Designing a Minibinder for MutT

A lone tryptophan, set on a strand beside helices and loops rich in alanine and arginine, marks this site on the 8-oxo-dGTP pyrophosphatase MutT, a NUDIX enzyme from Rhodothalassium salexigens. All structures and binding outcomes here are computed, not measured.

Target sequence: MSPSTASLLHSPGPFTPPLSIKSVLVSAGQVLVLRQPDGRWDLPGGRVEPNETPAAALARECWEETGLLVTAGPELILWPRVKPDGSRRQILTVIGQPRRPFALADLVLSDEHRDAHLLAPAAALTLDLRPDYARAIAAVMRRLVAADGSAAAQ

Starting binder: MSRRRRPRRRIRRLRRLAKELPPSEVLAKAIDVYLLVIDEGDEEGRKEMRKVIKELYDEVMREAREAR

The 68-residue binder meets the target with its second and third helices. Each trial mutates the parent sequence, meaning the best design so far, and mutations carry forward only where stated. Residues numbered up to 68 here are the binder's; all higher numbers are the target's.

Problem 1. Does mutating leucine 27 to glutamate, tyrosine 34 to phenylalanine, leucine 35 to threonine and arginine 50 to asparagine favour binding or disfavour it?

Solution. It strongly disfavours predicted binding. In the parent sequence, Tyr34 rests on target Leu125 and Ala134, Leu35 covers Ala138, and Arg50 pairs with Asp128. The variant has no reliable placement. Making two leucines polar may spoil a nonpolar face, but no mutation is isolated.

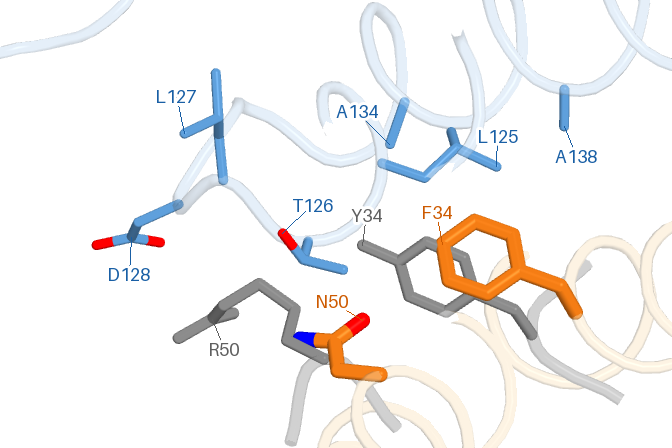
Tyrosine 34 to phenylalanine and arginine 50 to asparagine, old side chains gray and new orange, with target Leu125, Asp128 and Ala134 in blue. Here and below, any dashes link polar atoms that lie close in one sampled model; some don't hold up in repeat predictions, and the text doesn't count them.

Problem 2. Label the variant with leucine 27 to phenylalanine and arginine 50 to lysine as gain, loss or neutral for binding.

Solution. A large predicted loss. Leu27 only grazes target Ala122, and lysine keeps the charge with which Arg50 meets Asp128, yet no dependable complex emerges. The old contacts do not explain this.

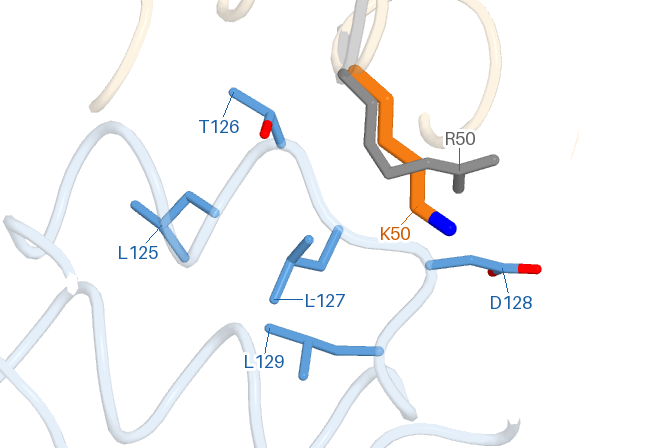
Arginine 50 to lysine, overlaid on the earlier pose, near target Thr126 and Asp128.

Problem 3. With isoleucine 38 to valine and aspartate 39 to methionine, does the variant bind less well than the parent sequence?

Solution. Yes, far less well in prediction. Ile38 nestles among target Trp79, Pro131, Ala134 and Arg135, while Asp39 forms a salt bridge with Arg135. The new arrangement is uncertain, but valine may underfill this niche, and methionine lacks the charge.

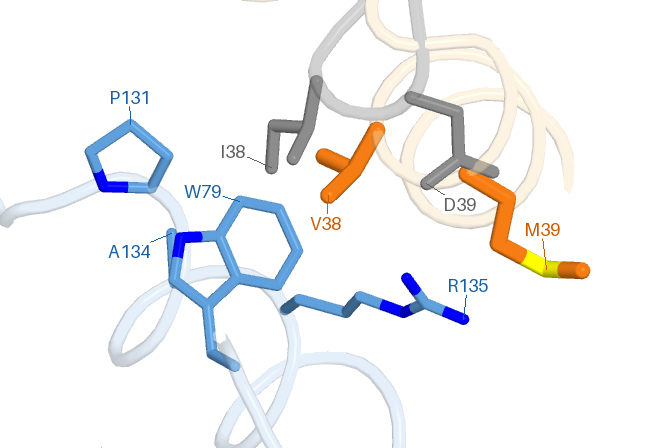
Isoleucine 38 to valine and aspartate 39 to methionine, near target Trp79 and Arg135.

Problem 4. Do aspartate 32 to glutamate and leucine 35 to phenylalanine favour binding or disfavour it?

Solution. They are predicted to disfavour it heavily. Both original residues meet target Arg142 from the second helix, Asp32 through a salt bridge. A longer acid and a bulky ring may fit poorly here, though the variant cannot be placed with confidence.

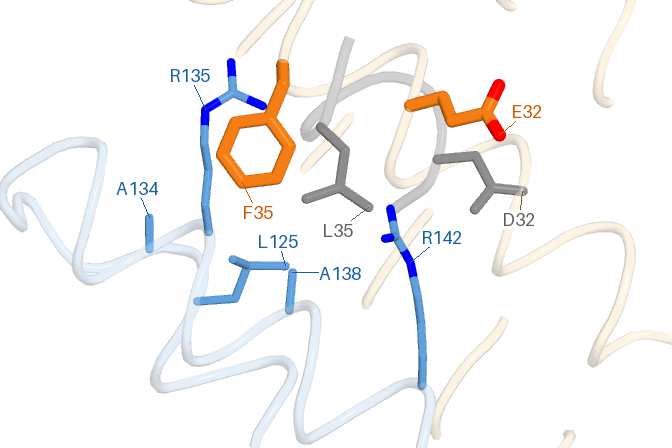
Aspartate 32 to glutamate and leucine 35 to phenylalanine, near target Ala138 and Arg142.

Problem 5. Is isoleucine 38 to leucine with aspartate 39 to glutamate a gain, a loss or neutral?

Solution. A large computed loss, leaving the binding mode unresolved. The mutations preserve nonpolar character beside target Trp79 and negative charge beside Arg135, suggesting that shape or reach matters at one or both positions.

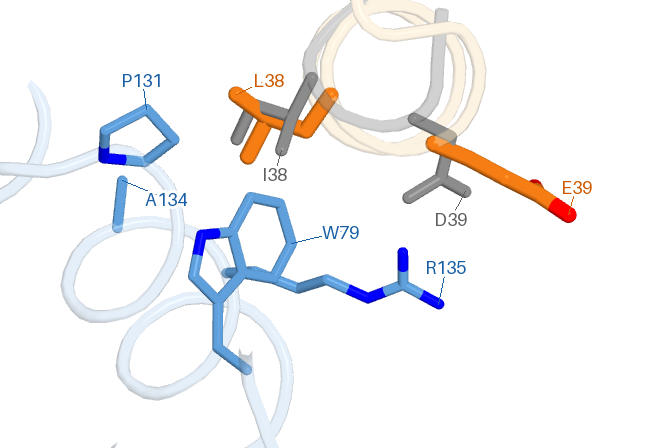
Isoleucine 38 to leucine and aspartate 39 to glutamate, near target Trp79 and Arg135.

Problem 6. Do arginine 46 to phenylalanine and tyrosine 57 to tryptophan make the design bind less well?

Solution. Yes, predicted binding is weaker. Arg46, on the third helix, hydrogen bonds to the backbone of target Leu129 and lies against Pro131. Phenylalanine cannot make that bond and merely brushes Leu125. Trp57 keeps Ala122 but trades Ala120 and Ala123 for Pro121, Met141 and Leu144. Either mutation could be responsible.

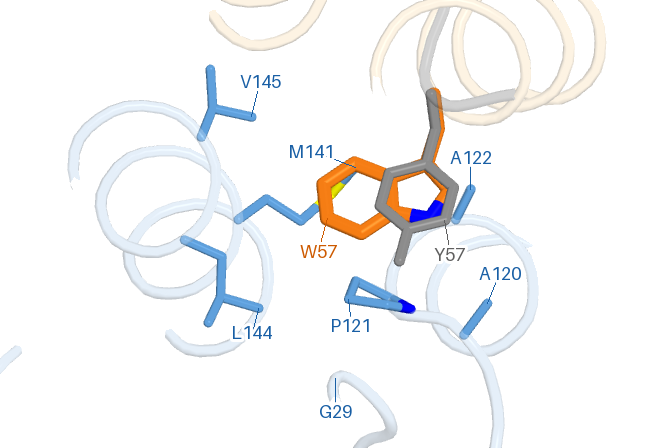
Tyrosine 57 to tryptophan, with the old binder overlaid on the new pose, near target Pro121 and Met141.

Problem 7. Is binding favoured or disfavoured by arginine 10 to tyrosine, lysine 29 to tyrosine, arginine 46 to methionine and lysine 54 to alanine?

Solution. Greatly disfavoured in the model, with no trustworthy pose. Arg10 and Lys29 have no lasting target contacts, so suspicion falls on losing Arg46's bond to Leu129 or Lys54's contact with Thr126, though effects on the fold remain possible.

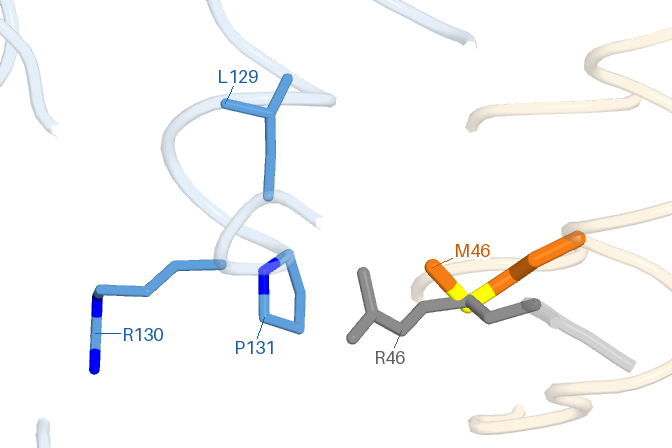
Arginine 46 to methionine, near target Leu129 and Pro131.

Problem 8. Label serine 24 to arginine with leucine 35 to isoleucine as gain, loss or neutral.

Solution. A large predicted gain, and both mutations enter the parent sequence. Position 24 has no steady target partner before or after. Ile35 keeps target Arg135 and Ala138 but releases Arg142. Its branching near the backbone may suit this helix surface, although the contacts do not explain so large a gain.

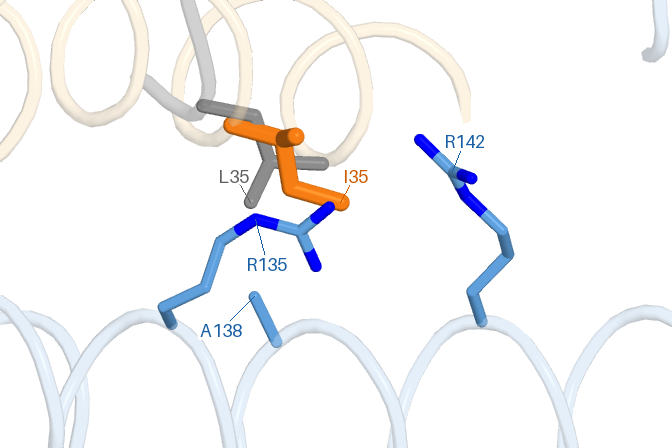
Leucine 35 to isoleucine, near target Arg135, Ala138 and Arg142.

Problem 9. Does a variant with tyrosine 34 to proline, isoleucine 38 to tryptophan, aspartate 39 to glutamate and arginine 46 to lysine bind less well?

Solution. Yes, modelled binding is far weaker and the geometry uncertain. Proline removes Tyr34's hydrogen bond to the backbone of target Leu125 and probably distorts the second helix. Tryptophan may also overfill the niche beside Trp79.

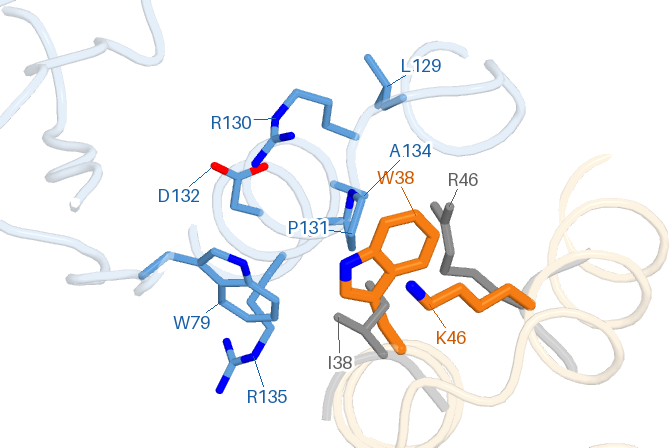
Isoleucine 38 to tryptophan and arginine 46 to lysine, overlaid on the earlier pose, near target Trp79 and Leu129.

Problem 10. Do arginine 46 to lysine and tyrosine 57 to proline favour binding or disfavour it?

Solution. They disfavour predicted binding. Lys46 still bonds to target Leu129 but leaves Pro131, and Pro57 gives up the tyrosine's patch of Ala120, Ala122 and Ala123. The binder shifts, bringing Ile53 onto Thr126 and Met61 onto Ala122, apparently without making up the difference.

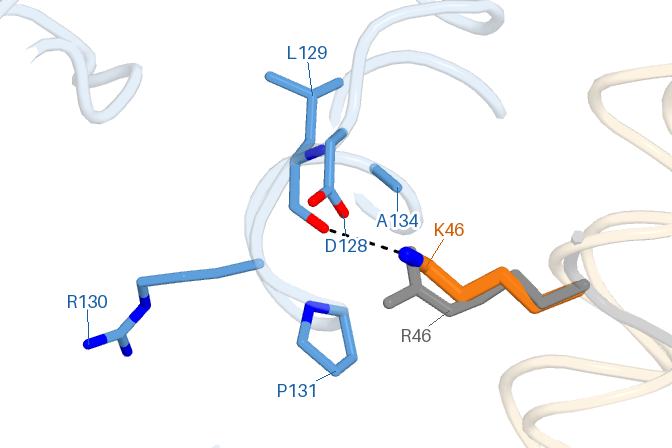
Arginine 46 to lysine, near target Leu129 and Pro131.

Problem 11. Label this combination as gain, loss or neutral: isoleucine 31 to leucine, tyrosine 34 to phenylalanine, isoleucine 35 to tyrosine and isoleucine 38 to histidine.

Solution. A large predicted loss, with no convincing complex. The original residues form a stripe along the second helix, running from target Met141 to Trp79. Bulkier, more polar side chains at 35 and 38 plausibly disrupt it, but blame cannot be divided.

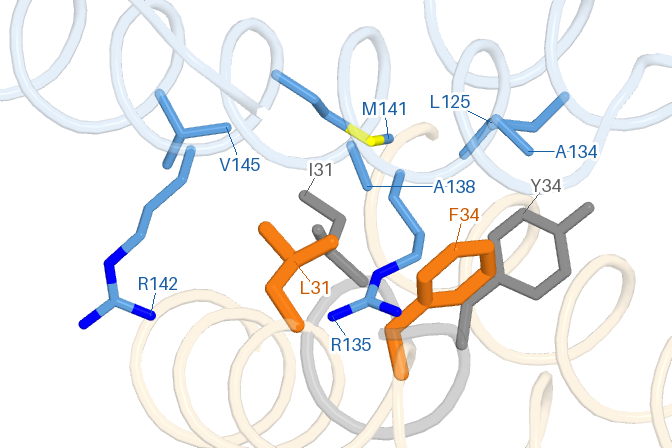
Isoleucine 31 to leucine and tyrosine 34 to phenylalanine, near target Leu125, Ala138 and Met141.

Problem 12. With alanine 28 to threonine and arginine 50 to serine, does the variant bind less well than the parent sequence?

Solution. No, it is predicted to bind better, and both mutations carry forward. Ala28 only skims target Val145, whereas Thr28 rests on Arg142. Ser50 gives up the Asp128 salt bridge and meets Leu125, so that bridge appears dispensable. Arg24 now touches Val145 and bonds to its backbone, while Lys54 leaves Thr126.

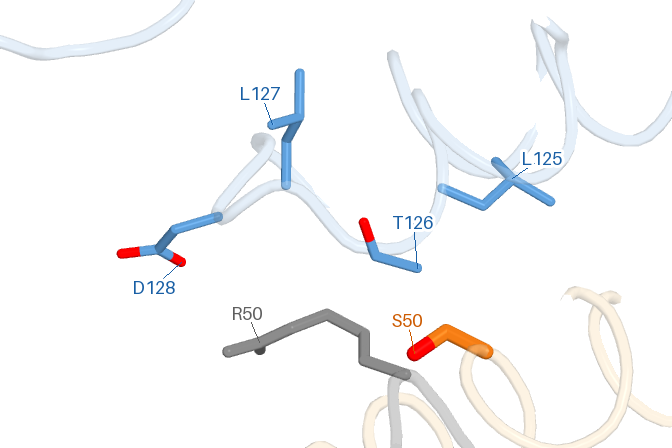
Arginine 50 to serine, near target Leu125 and Asp128.

Problem 13. Do leucine 27 to phenylalanine, glutamate 43 to tyrosine, isoleucine 53 to valine and methionine 61 to phenylalanine favour binding or disfavour it?

Solution. They disfavour computed binding. Phe27 keeps leucine's current target partners, Met141 and Val145, and the rings at 43 and 61 scarcely reach the target. Val53 retains Met141 but loses Leu125. The added aromatic bulk seems to buy little packing.

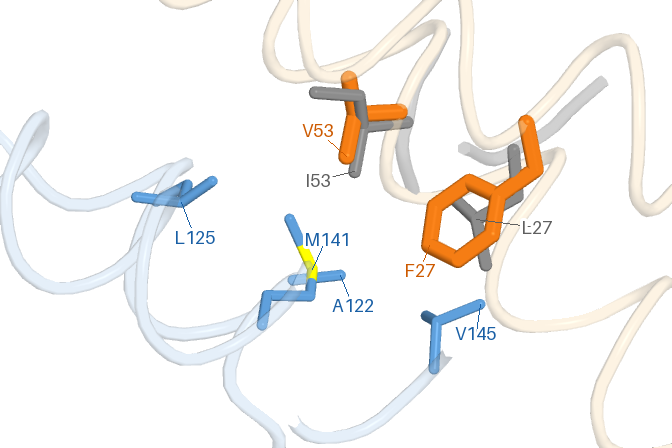
Isoleucine 53 to valine and leucine 27 to phenylalanine, near target Leu125, Met141 and Val145.

Problem 14. Is arginine 24 to phenylalanine with methionine 61 to tryptophan a gain, a loss or neutral?

Solution. A predicted loss. Phe24 lies against target Val145 and Gly149 but cannot donate arginine's hydrogen bond to the Val145 backbone. Position 61 has no steady target contact either way, making the missing bond the likelier cause.

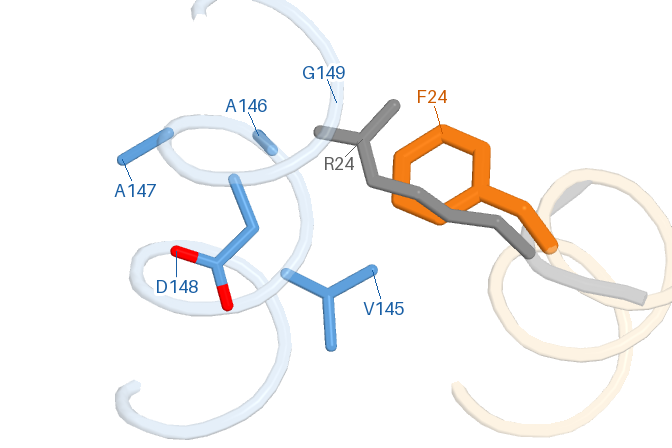
Arginine 24 to phenylalanine, near target Val145 and Gly149.

Problem 15. Does the design bind less well after threonine 28 to serine, arginine 46 to leucine, isoleucine 53 to glutamate and tyrosine 57 to phenylalanine?

Solution. Yes, it is expected to bind far less well, and its position is unclear. Leucine cannot replace Arg46's bond to target Leu129, and glutamate puts a charge where Ile53 meets nonpolar Leu125 and Met141. Both are plausible costs.

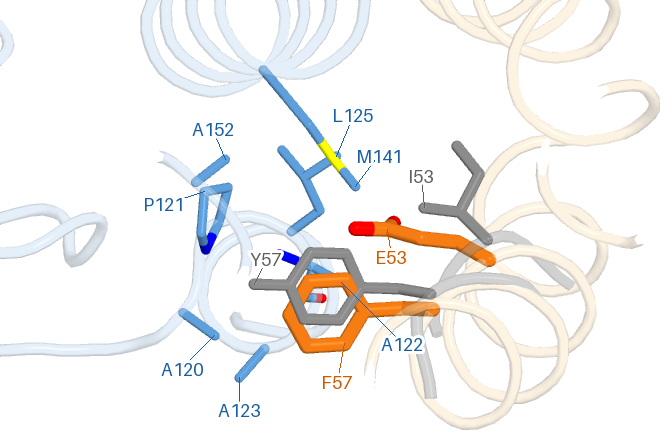
Tyrosine 57 to phenylalanine and isoleucine 53 to glutamate, overlaid on the earlier pose, near target Ala122 and Met141.

Problem 16. Is binding favoured or disfavoured by arginine 24 to tyrosine, aspartate 39 to glutamine, serine 50 to alanine and tyrosine 57 to isoleucine?

Solution. Sharply disfavoured in prediction, with no secure placement. The mutations replace the partners of target Val145, Arg135, Leu125 and Ala122, respectively. Neutral glutamine cannot keep the salt bridge, which may be one of several penalties.

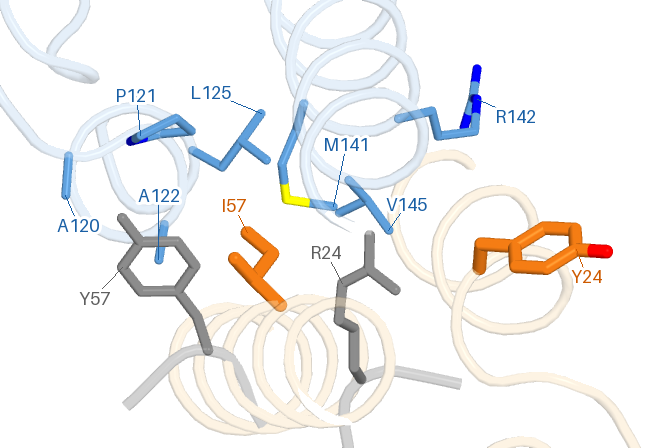
Tyrosine 57 to isoleucine and arginine 24 to tyrosine, near target Ala122 and Val145.

Problem 17. Label arginine 13 to glutamate, threonine 28 to leucine, leucine 36 to alanine and valine 37 to methionine, together, as gain, loss or neutral.

Solution. A predicted gain, and all four join the parent sequence. Leu28 keeps target Arg142 and adds Val145, while Arg24 stops packing against Val145 and Ile53 leaves Leu125. Leucine's longer nonpolar reach may help, but positions 13, 36 and 37, which lack steady target contacts, could act through the fold.

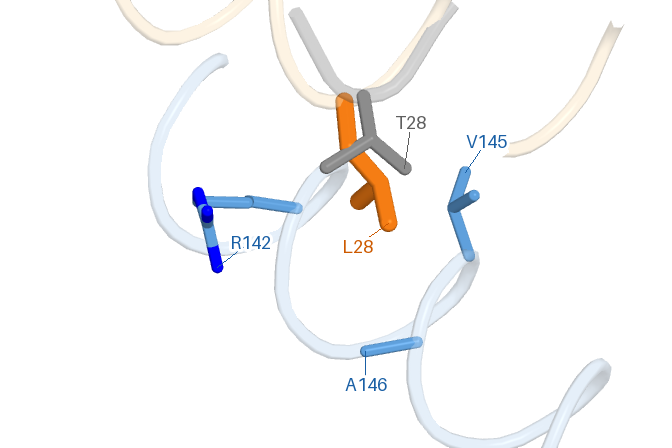
Threonine 28 to leucine, near target Arg142 and Val145.

Problem 18. With isoleucine 35 to methionine and lysine 54 to leucine, does the variant bind less well than the parent sequence?

Solution. No, about as well in prediction, and the parent sequence stays. Met35 adds target Ala139 to Arg135 and Ala138, while Leu54 keeps Ala122 but loses Ala123. The effects may be small, or may cancel.

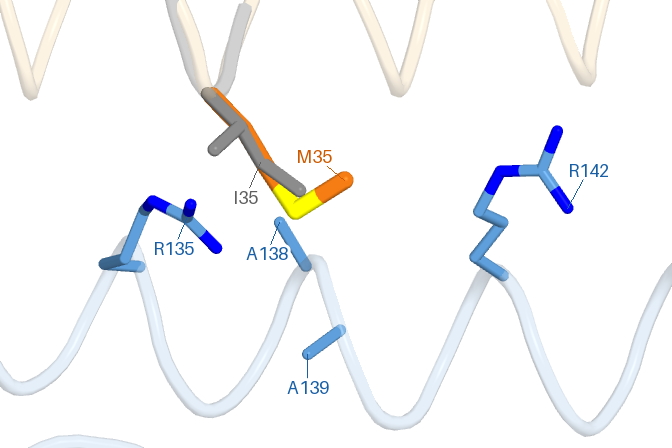
Isoleucine 35 to methionine, near target Arg135, Ala138 and Ala139.

The best design comes from trial 17 and includes the mutations of trials 8 and 12, with leucine superseding threonine at 28. Its interface is confidently modelled, and its predicted binding is far better than at the start.

Final binder: MSRRRRPRRRIRELRRLAKELPPREVLLKAIDVYIAMIDEGDEEGRKEMSKVIKELYDEVMREAREAR

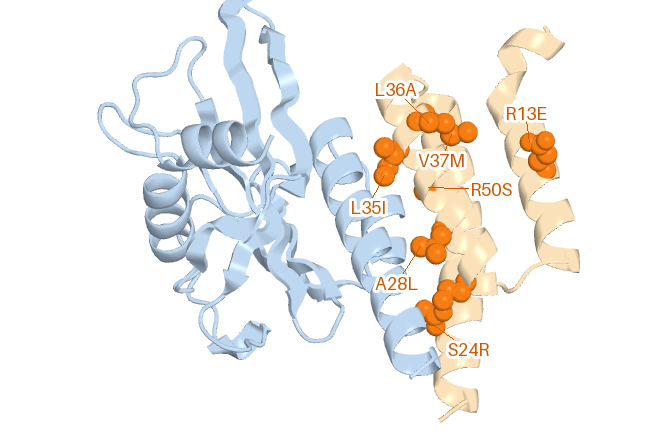
The final complex, target pale blue and binder pale orange, with side chains that differ from the start as orange spheres.

For this target, the predictions favour a largely nonpolar stripe on the binder's second helix: Leu27 and Leu28 against target Val145, Ile31 and Ile35 around Ala138, Tyr34 on Leu125, and Ile38 beside Trp79. Alongside it, the short acids Asp32 and Asp39 pair with target Arg142 and Arg135, while Arg24 and Arg46 donate hydrogen bonds to the target backbone at opposite ends of the site. On the third helix, a small serine serves at 50, Ile53 meets Met141, and Tyr57 covers the patch around Ala122.

The predictions argue against prolines in the contact helices, charges on nonpolar patches and aromatic bulk added indiscriminately. Even conservative mutations deserve caution: every variant altering Tyr34, Ile38, Asp39, Arg46 or Tyr57 fares worse, although none of these residues is tested alone.